Interviewer: The target is a DUF3077 domain-containing protein from Parashewanella: MPSYAFDLSKNQHVAVRRLMAEVYTKFTLAIRQQHFTCAHKYSGMASALVRVCLVVLNDYELYLMCELLADVLQAQMEYHQYLKAA

The starting antibody Fv is: VH: QVQLVQSGAEVKKPGASVKVSCKASGYTFTDLKINWVRQAPGQGLEWMGEIKPSNGDAYYDEKFQGRVTMTRDTSISTAYMELSRLRSDDTAVYYCARNDYYDRKSFAYWGQGTTVTVSS VL: DIQMTQSPSFLSASVGDRVTITCRASQSINNYLAWYQQKPEKAPKRLIYKASTLDSGVPSRFSGSGSGTEFTLTISSLQPEDFATYYCQQYYRFPATFGQGTKLEIK

Structure prediction before any mutation:
């Protein structure tokens, strides 16, 4: 897997990193509290940020970095939905 | 070894649609995106769009927005590109291409190409 | 869109020559540039990515340099199998765009 890092010299990278961190924190809390509807909402917000990075900001580095992070959230949602159905 | 094998040549009339397939092998299909690039006779290369196989998300060049649909079937490791309302200037060779793990932004592997001819 | 302009569009050279192909971007693309070789009736083959990184299995006579807006592909000693069309591609911004190509022919 390629390794990506936010470029903290770029204002858009700083802003997106902060937004993704907030989404991750709220997602993690929602999972711990078993608020799966809320966790699903935050996973969706991460996916929306991925699209913004490409379509609005036109920044492939941000897009790929956010995509990797959003994939982690989506995988955790699928895991918890699997356990619930079992 | 990585292979991308595309469907055969197509002849279409203006106004029709074409759907080109790209079957991937030699890697985990859902790990990397499939891109579509076309080349008109005697012309250069033109990027059309990309699809993420794991979830089906696709992004298109604006000039194809509304006419192109990129899909995939993960059960058979196959990506598809459908271009509708064909015109004679859509006559081209259509390639699928994949990044590698080292540089996910350029195209390490290419299909053999699918010739689409649009004529009345 | 970022325009990529290659120079020259056509180049005639002899086996053993050193050749240089230039690619210019309409705005800075940092080092997000790839070079492709395409032979007639074949798919493109990536030679170089990140402006200067040689792809696996590509002969060492190929090299790339540059950053920002101006990039070069160099073949240090031209071989018979190197006669082809060469394309640069930027992948810094959406949509990805290619240069118009440089056809390299036998003199």

Designer: Every structure and binding outcome here is computed, not measured.

Interviewer: Numbering each chain sequentially, with target residues unprefixed, suppose someone put aspartate in place of H:Asn99 and tyrosine in place of H:Arg104, both in CDR-H3. Would that be an upgrade?

Designer: Yes, a predicted upgrade, making this mutant the incumbent, the base for further mutations. H:Arg104 lay against Pro2, whereas tyrosine meets Tyr4 and Leu64, plausibly good company for a ring. Neither residue at H:99 makes steady contact, though that mutation may contribute.

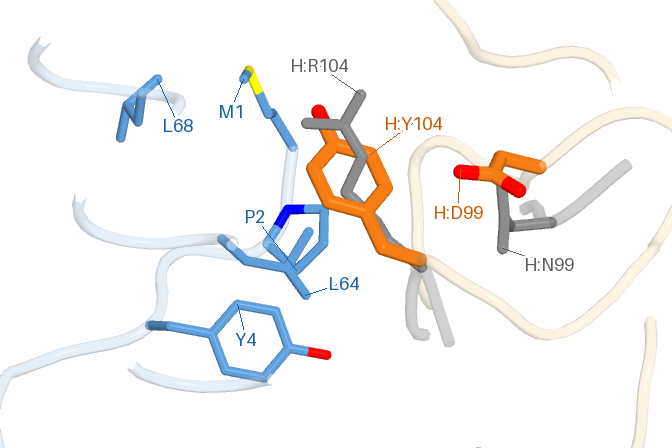
Tyrosine in place of H:Arg104 and aspartate in place of H:Asn99, with Pro2, Tyr4 and Leu64; old side chains are gray, new ones orange and target residues blue. The close-ups each come from a single predicted structure, whose polar contacts are dashed; only those that persist from model to model count as bonds in the text.

Interviewer: Does isoleucine in place of H:Lys52 in CDR-H2, with leucine in place of L:Tyr91 in CDR-L3, leave predicted affinity intact?

Designer: No, predicted affinity drops sharply. H:Lys52 formed salt bridges with Glu67 and Asp71, while L:Tyr91 only grazed Tyr60. The mutant cannot be placed reliably, so blaming the missing charge is an inference.

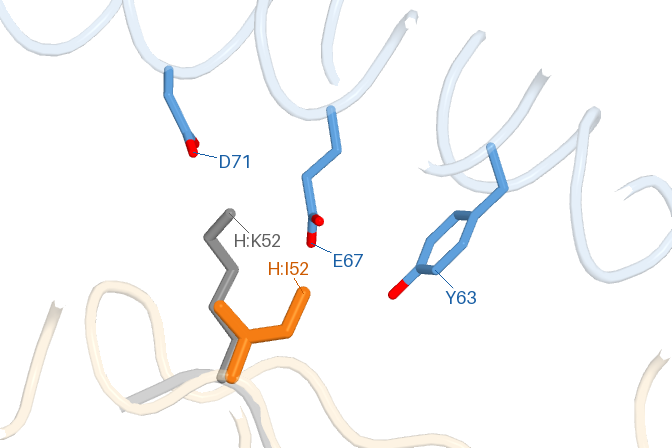
Isoleucine in place of H:Lys52, overlaid on the earlier pose, with Glu67 and Asp71.

Interviewer: What is your best estimate for arginine in place of H:Tyr102 in CDR-H3, with asparagine in place of L:Tyr92 in CDR-L3?

Designer: Binding strengthens, by this estimate, and both mutations carry forward. Either residue at H:102 merely brushes Pro2. L:Tyr92 skimmed Lys10 and Tyr60, but asparagine forms a backbone-to-backbone hydrogen bond with Tyr60. L:Arg93 also bonds to the Leu57 backbone and L:Ala96 meets Tyr60. A better-seated loop may outweigh the hydrogen bonds lost to Tyr63 and Asn58.

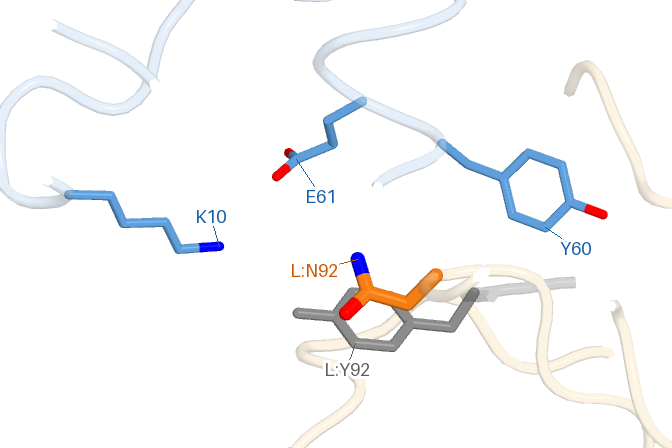
Asparagine in place of L:Tyr92, with Lys10 and Tyr60.

Interviewer: Is binding lost with tyrosine in place of H:Asp103 and phenylalanine in place of H:Lys105, both in CDR-H3?

Designer: Yes, modelled binding declines steeply. Tyrosine rests against Tyr4, which aspartate hardly reached, and phenylalanine keeps lysine's Tyr60 contact. The cost may lie elsewhere: L:Arg93 loses a salt bridge with Asp59, and L:Phe94 a backbone bond with Asn58.

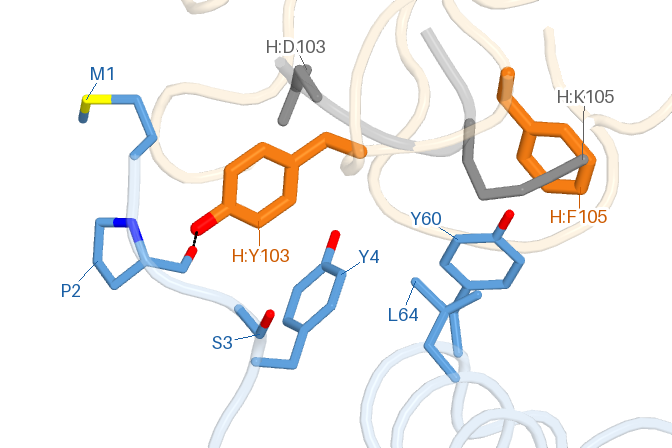
Tyrosine in place of H:Asp103 and phenylalanine in place of H:Lys105, with Tyr4 and Tyr60.

Interviewer: Would phenylalanine in place of H:Tyr59 in CDR-H2, with isoleucine in place of H:Tyr101 in CDR-H3, be an upgrade?

Designer: No, a predicted downgrade. Phenylalanine covers Arg51, Leu54, Val55 and Tyr63 as tyrosine did, and H:101 still grazes Pro2, so local contacts don't explain it. Farther off, L:Tyr32 leaves Tyr4 and L:Arg93 loses its Asp59 salt bridge.

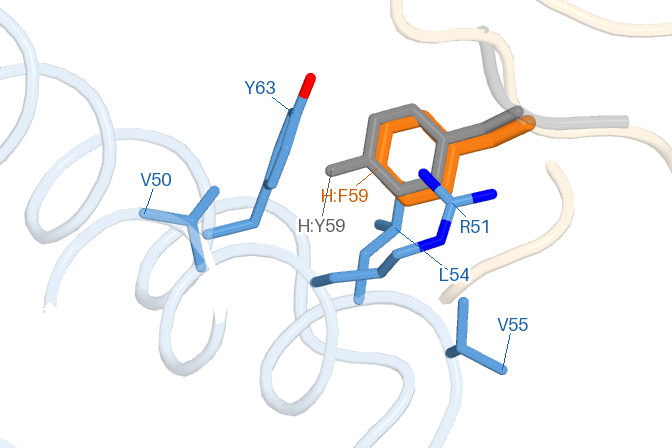
Phenylalanine in place of H:Tyr59, with Arg51, Leu54, Val55 and Tyr63.

Interviewer: Does affinity survive serine in place of H:Tyr104, with leucine in place of L:Tyr32 in CDR-L1?

Designer: No, computed affinity falls a long way. Serine gives up the packing against Tyr4 and Leu64. L:Tyr32 touched Tyr4 and hydrogen-bonded to Glu61, whereas leucine, lacking a hydroxyl, scarcely reaches Glu61. Either loss could matter.

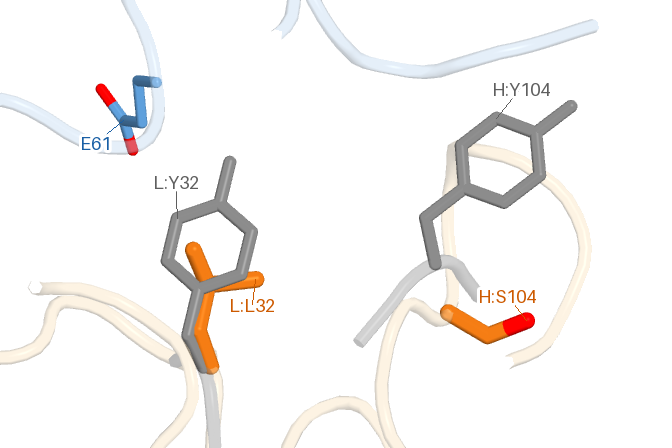
Serine in place of H:Tyr104 and leucine in place of L:Tyr32, with Glu61, the old binder overlaid on the new pose.

Interviewer: How do you estimate binding responds to arginine in place of H:Tyr104 and proline in place of H:Lys105?

Designer: It strengthens, by this estimate, giving a new incumbent. The restored arginine trades Tyr4 and Leu64 for Tyr60, which proline contacts as lysine did. H:Tyr101 gains Met1, H:Lys33 hydrogen-bonds to Tyr63, and the H:Ala58 backbone bonds to Arg51, although L:Tyr32 loses its Glu61 bond. Since an earlier mutant improved while dropping this arginine, its value may depend on the loop's shape, which proline constrains.

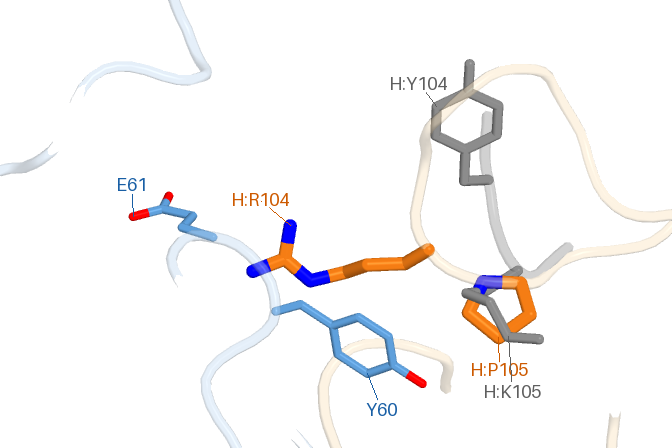
Arginine in place of H:Tyr104 and proline in place of H:Lys105, with Tyr60 and Glu61, the old binder overlaid on the new pose.

Interviewer: Is binding lost with alanine in place of H:Lys33 in CDR-H1 and tryptophan in place of H:Tyr59?

Designer: Yes, predicted binding declines greatly. Alanine forfeits lysine's Glu67 salt bridge and Tyr63 hydrogen bond. Tryptophan keeps most of tyrosine's partners, exchanging Val55 for Val50. I suspect the lost lysine, but the added bulk could also hurt.

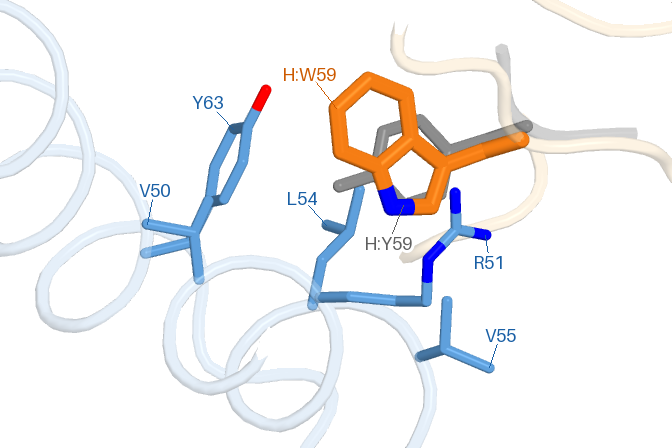
Tryptophan in place of H:Tyr59, with Val50, Arg51, Leu54 and Tyr63.

Interviewer: Suppose someone put phenylalanine in place of H:Arg102 and asparagine in place of L:Phe94 in CDR-L3. An upgrade?

Designer: No, a large predicted downgrade, without a trustworthy pose. In the incumbent, H:Arg102 lies against Tyr4 and Leu68 and bonds to Tyr4 through its backbone. L:Phe94 covers Leu54 and makes a backbone bond to Asn58. Small, polar asparagine probably suits Leu54 poorly, though either mutation could be responsible.

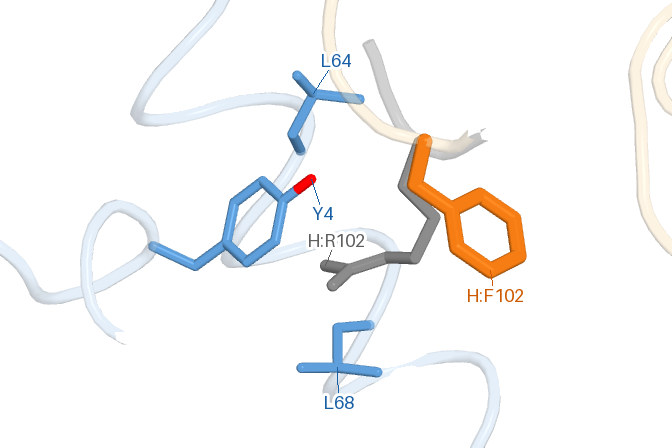
Phenylalanine in place of H:Arg102, overlaid on the earlier pose, with Tyr4 and Leu68.

Interviewer: Does glutamate in place of H:Asn55 in CDR-H2, with lysine in place of H:Arg102, leave affinity intact?

Designer: No, expected affinity drops heavily, and the pose shifts. H:Asn55 had no stable partner, while glutamate sits near Asp71, where like charges presumably repel. Lysine retains arginine's charge but loses Tyr4 and Leu68, hinting that charge alone is insufficient there.

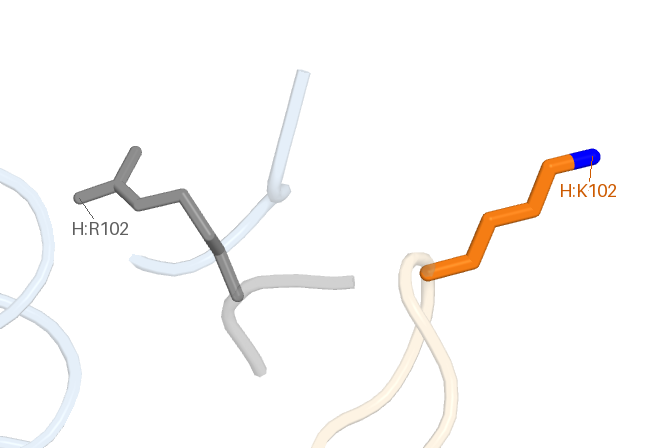
Lysine in place of H:Arg102, the old binder overlaid on the new pose, with no target residue near enough to draw.

Interviewer: What is your estimate for histidine in place of L:Arg93 and isoleucine in place of L:Phe94?

Designer: Binding weakens greatly, by this estimate. Arginine rested against Asn58, which histidine only skims. Isoleucine keeps Leu54 and adds Tyr60, but the backbone bond to Asn58 goes. H:Tyr59 also loses Arg51 and Tyr63, suggesting that CDR-L3 helps seat the heavy chain.

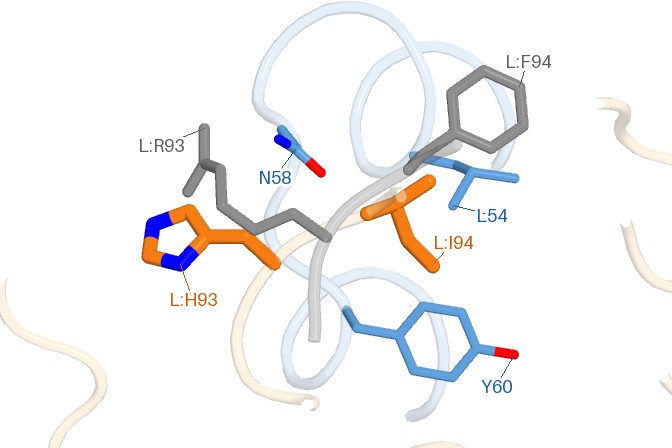
Histidine in place of L:Arg93 and isoleucine in place of L:Phe94, with Leu54, Asn58 and Tyr60.

Interviewer: Is binding lost with leucine in place of H:Ser54 in CDR-H2 and isoleucine in place of H:Arg104?

Designer: Yes, computed binding declines sharply. Leucine brushes Asp71, where serine had no lasting contact, and H:104 moves from Tyr60 to Leu64. H:Arg102 loses its bond to Tyr4, and new light-chain hydrogen bonds to Tyr60 and Glu61 apparently cannot compensate.

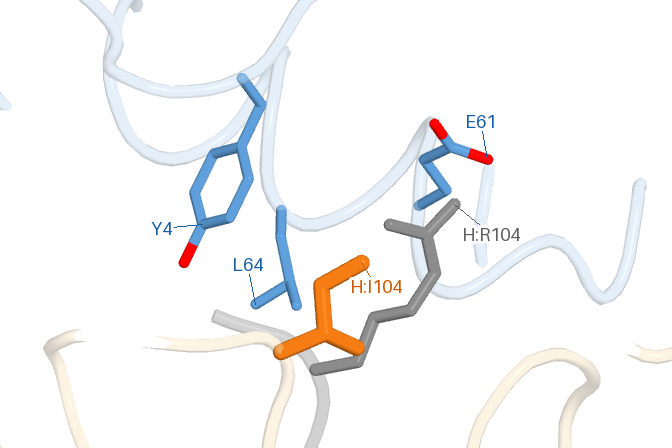
Isoleucine in place of H:Arg104, with Tyr4, Glu61 and Leu64, the old binder overlaid on the new pose.

Interviewer: Would arginine in place of H:Lys33 and alanine in place of H:Tyr59 be an upgrade?

Designer: No, a major downgrade in the prediction. Arginine preserves lysine's links to Tyr63 and Glu67. Alanine, however, hardly reaches Arg51, Leu54 and Val55, making the missing ring the likelier cause. CDR-H3 also loses its Met1 contact and Tyr4 bond.

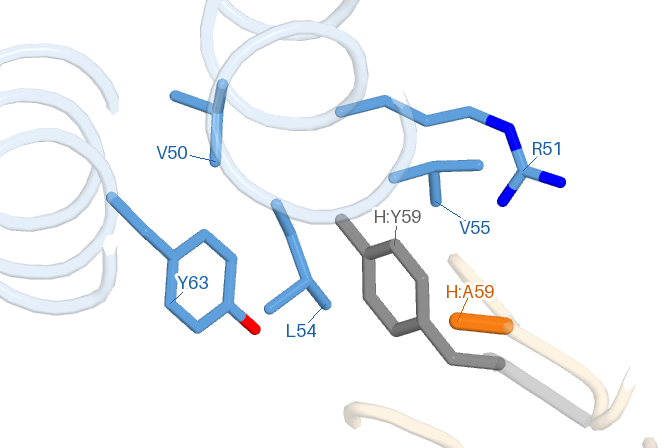
Alanine in place of H:Tyr59, with Arg51, Leu54 and Val55.

Interviewer: Does affinity hold with aspartate in place of H:Tyr59 and threonine in place of H:Tyr101?

Designer: No, modelled affinity drops. Aspartate forms a salt bridge with Arg51 and keeps Leu54, but gives up Val55 and Tyr63. Threonine loses Met1, and H:Arg102 its Tyr4 bond. The new charge pair seems too little to repay those losses.

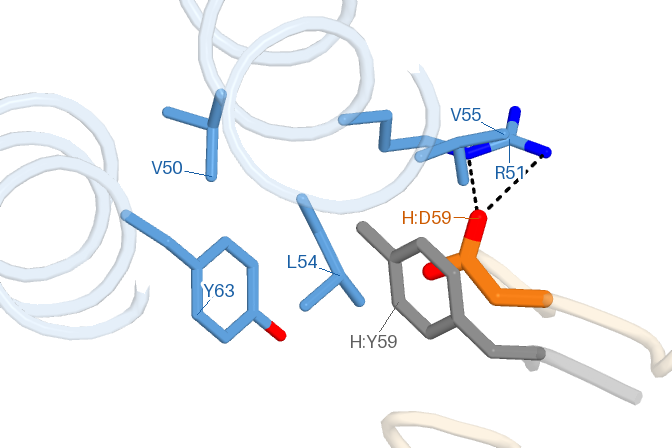
Aspartate in place of H:Tyr59, with Arg51, Leu54, Val55 and Tyr63.

Interviewer: What is your estimate for proline in place of H:Asp103 and lysine in place of L:Arg93?

Designer: Much weaker binding, by this estimate. Proline grazes Leu64, as aspartate did, and also Pro2. Lysine only brushes Asn58 and Tyr60, whereas arginine sat against Asn58. The Met1 contact and the backbone bonds to Tyr4 and Asn58 disappear, perhaps because both loops are disturbed.

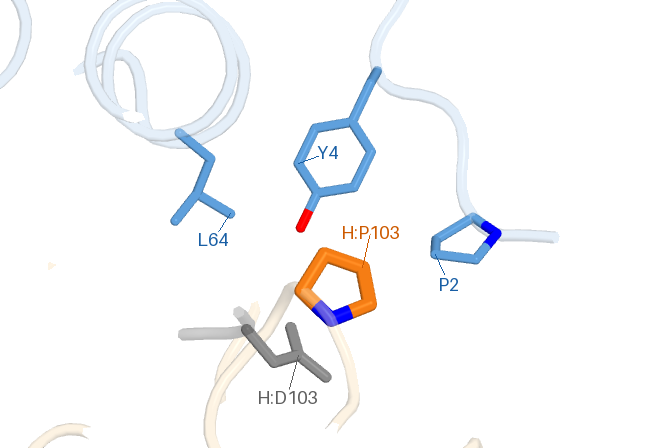
Proline in place of H:Asp103, with Pro2, Tyr4 and Leu64.

Interviewer: Which design comes out best overall?

Designer: The incumbent carrying H:Asp99, H:Arg102, H:Pro105 and L:Asn92, with H:Arg104 restored. It is predicted to bind far better than the start, with moderate confidence in its interface: VH: QVQLVQSGAEVKKPGASVKVSCKASGYTFTDLKINWVRQAPGQGLEWMGEIKPSNGDAYYDEKFQGRVTMTRDTSISTAYMELSRLRSDDTAVYYCARDDYRDRPSFAYWGQGTTVTVSS VL: DIQMTQSPSFLSASVGDRVTITCRASQSINNYLAWYQQKPEKAPKRLIYKASTLDSGVPSRFSGSGSGTEFTLTISSLQPEDFATYYCQQYNRFPATFGQGTKLEIK

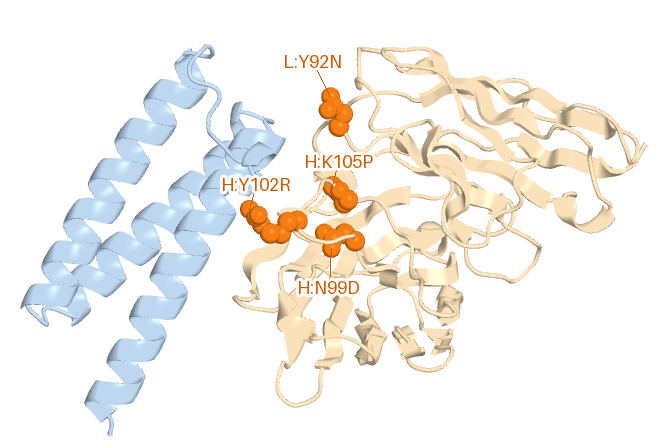
The final complex, target pale blue and binder pale orange, with side chains that differ from the start as orange spheres.

Interviewer: What does this target want from a binder?

Designer: The predictions favor positive side chains at H:33 and H:52, facing the acidic helical patch of Glu67 and Asp71. They favor tyrosine at H:59, spanning Arg51, Leu54, Val55 and Tyr63, with L:Phe94 also on Leu54 and L:Arg93 against Asn58. In CDR-H3, they favor H:Tyr101 on Met1, H:Arg102 along Tyr4 and Leu68, and H:Arg104 with H:Pro105 against Tyr60.

They argue against removing those positive charges, shrinking the aromatic side chains, placing an acid near Asp71, or disturbing the backbone bond to Tyr4. Because the mutations come in pairs, each single-position preference remains an inference.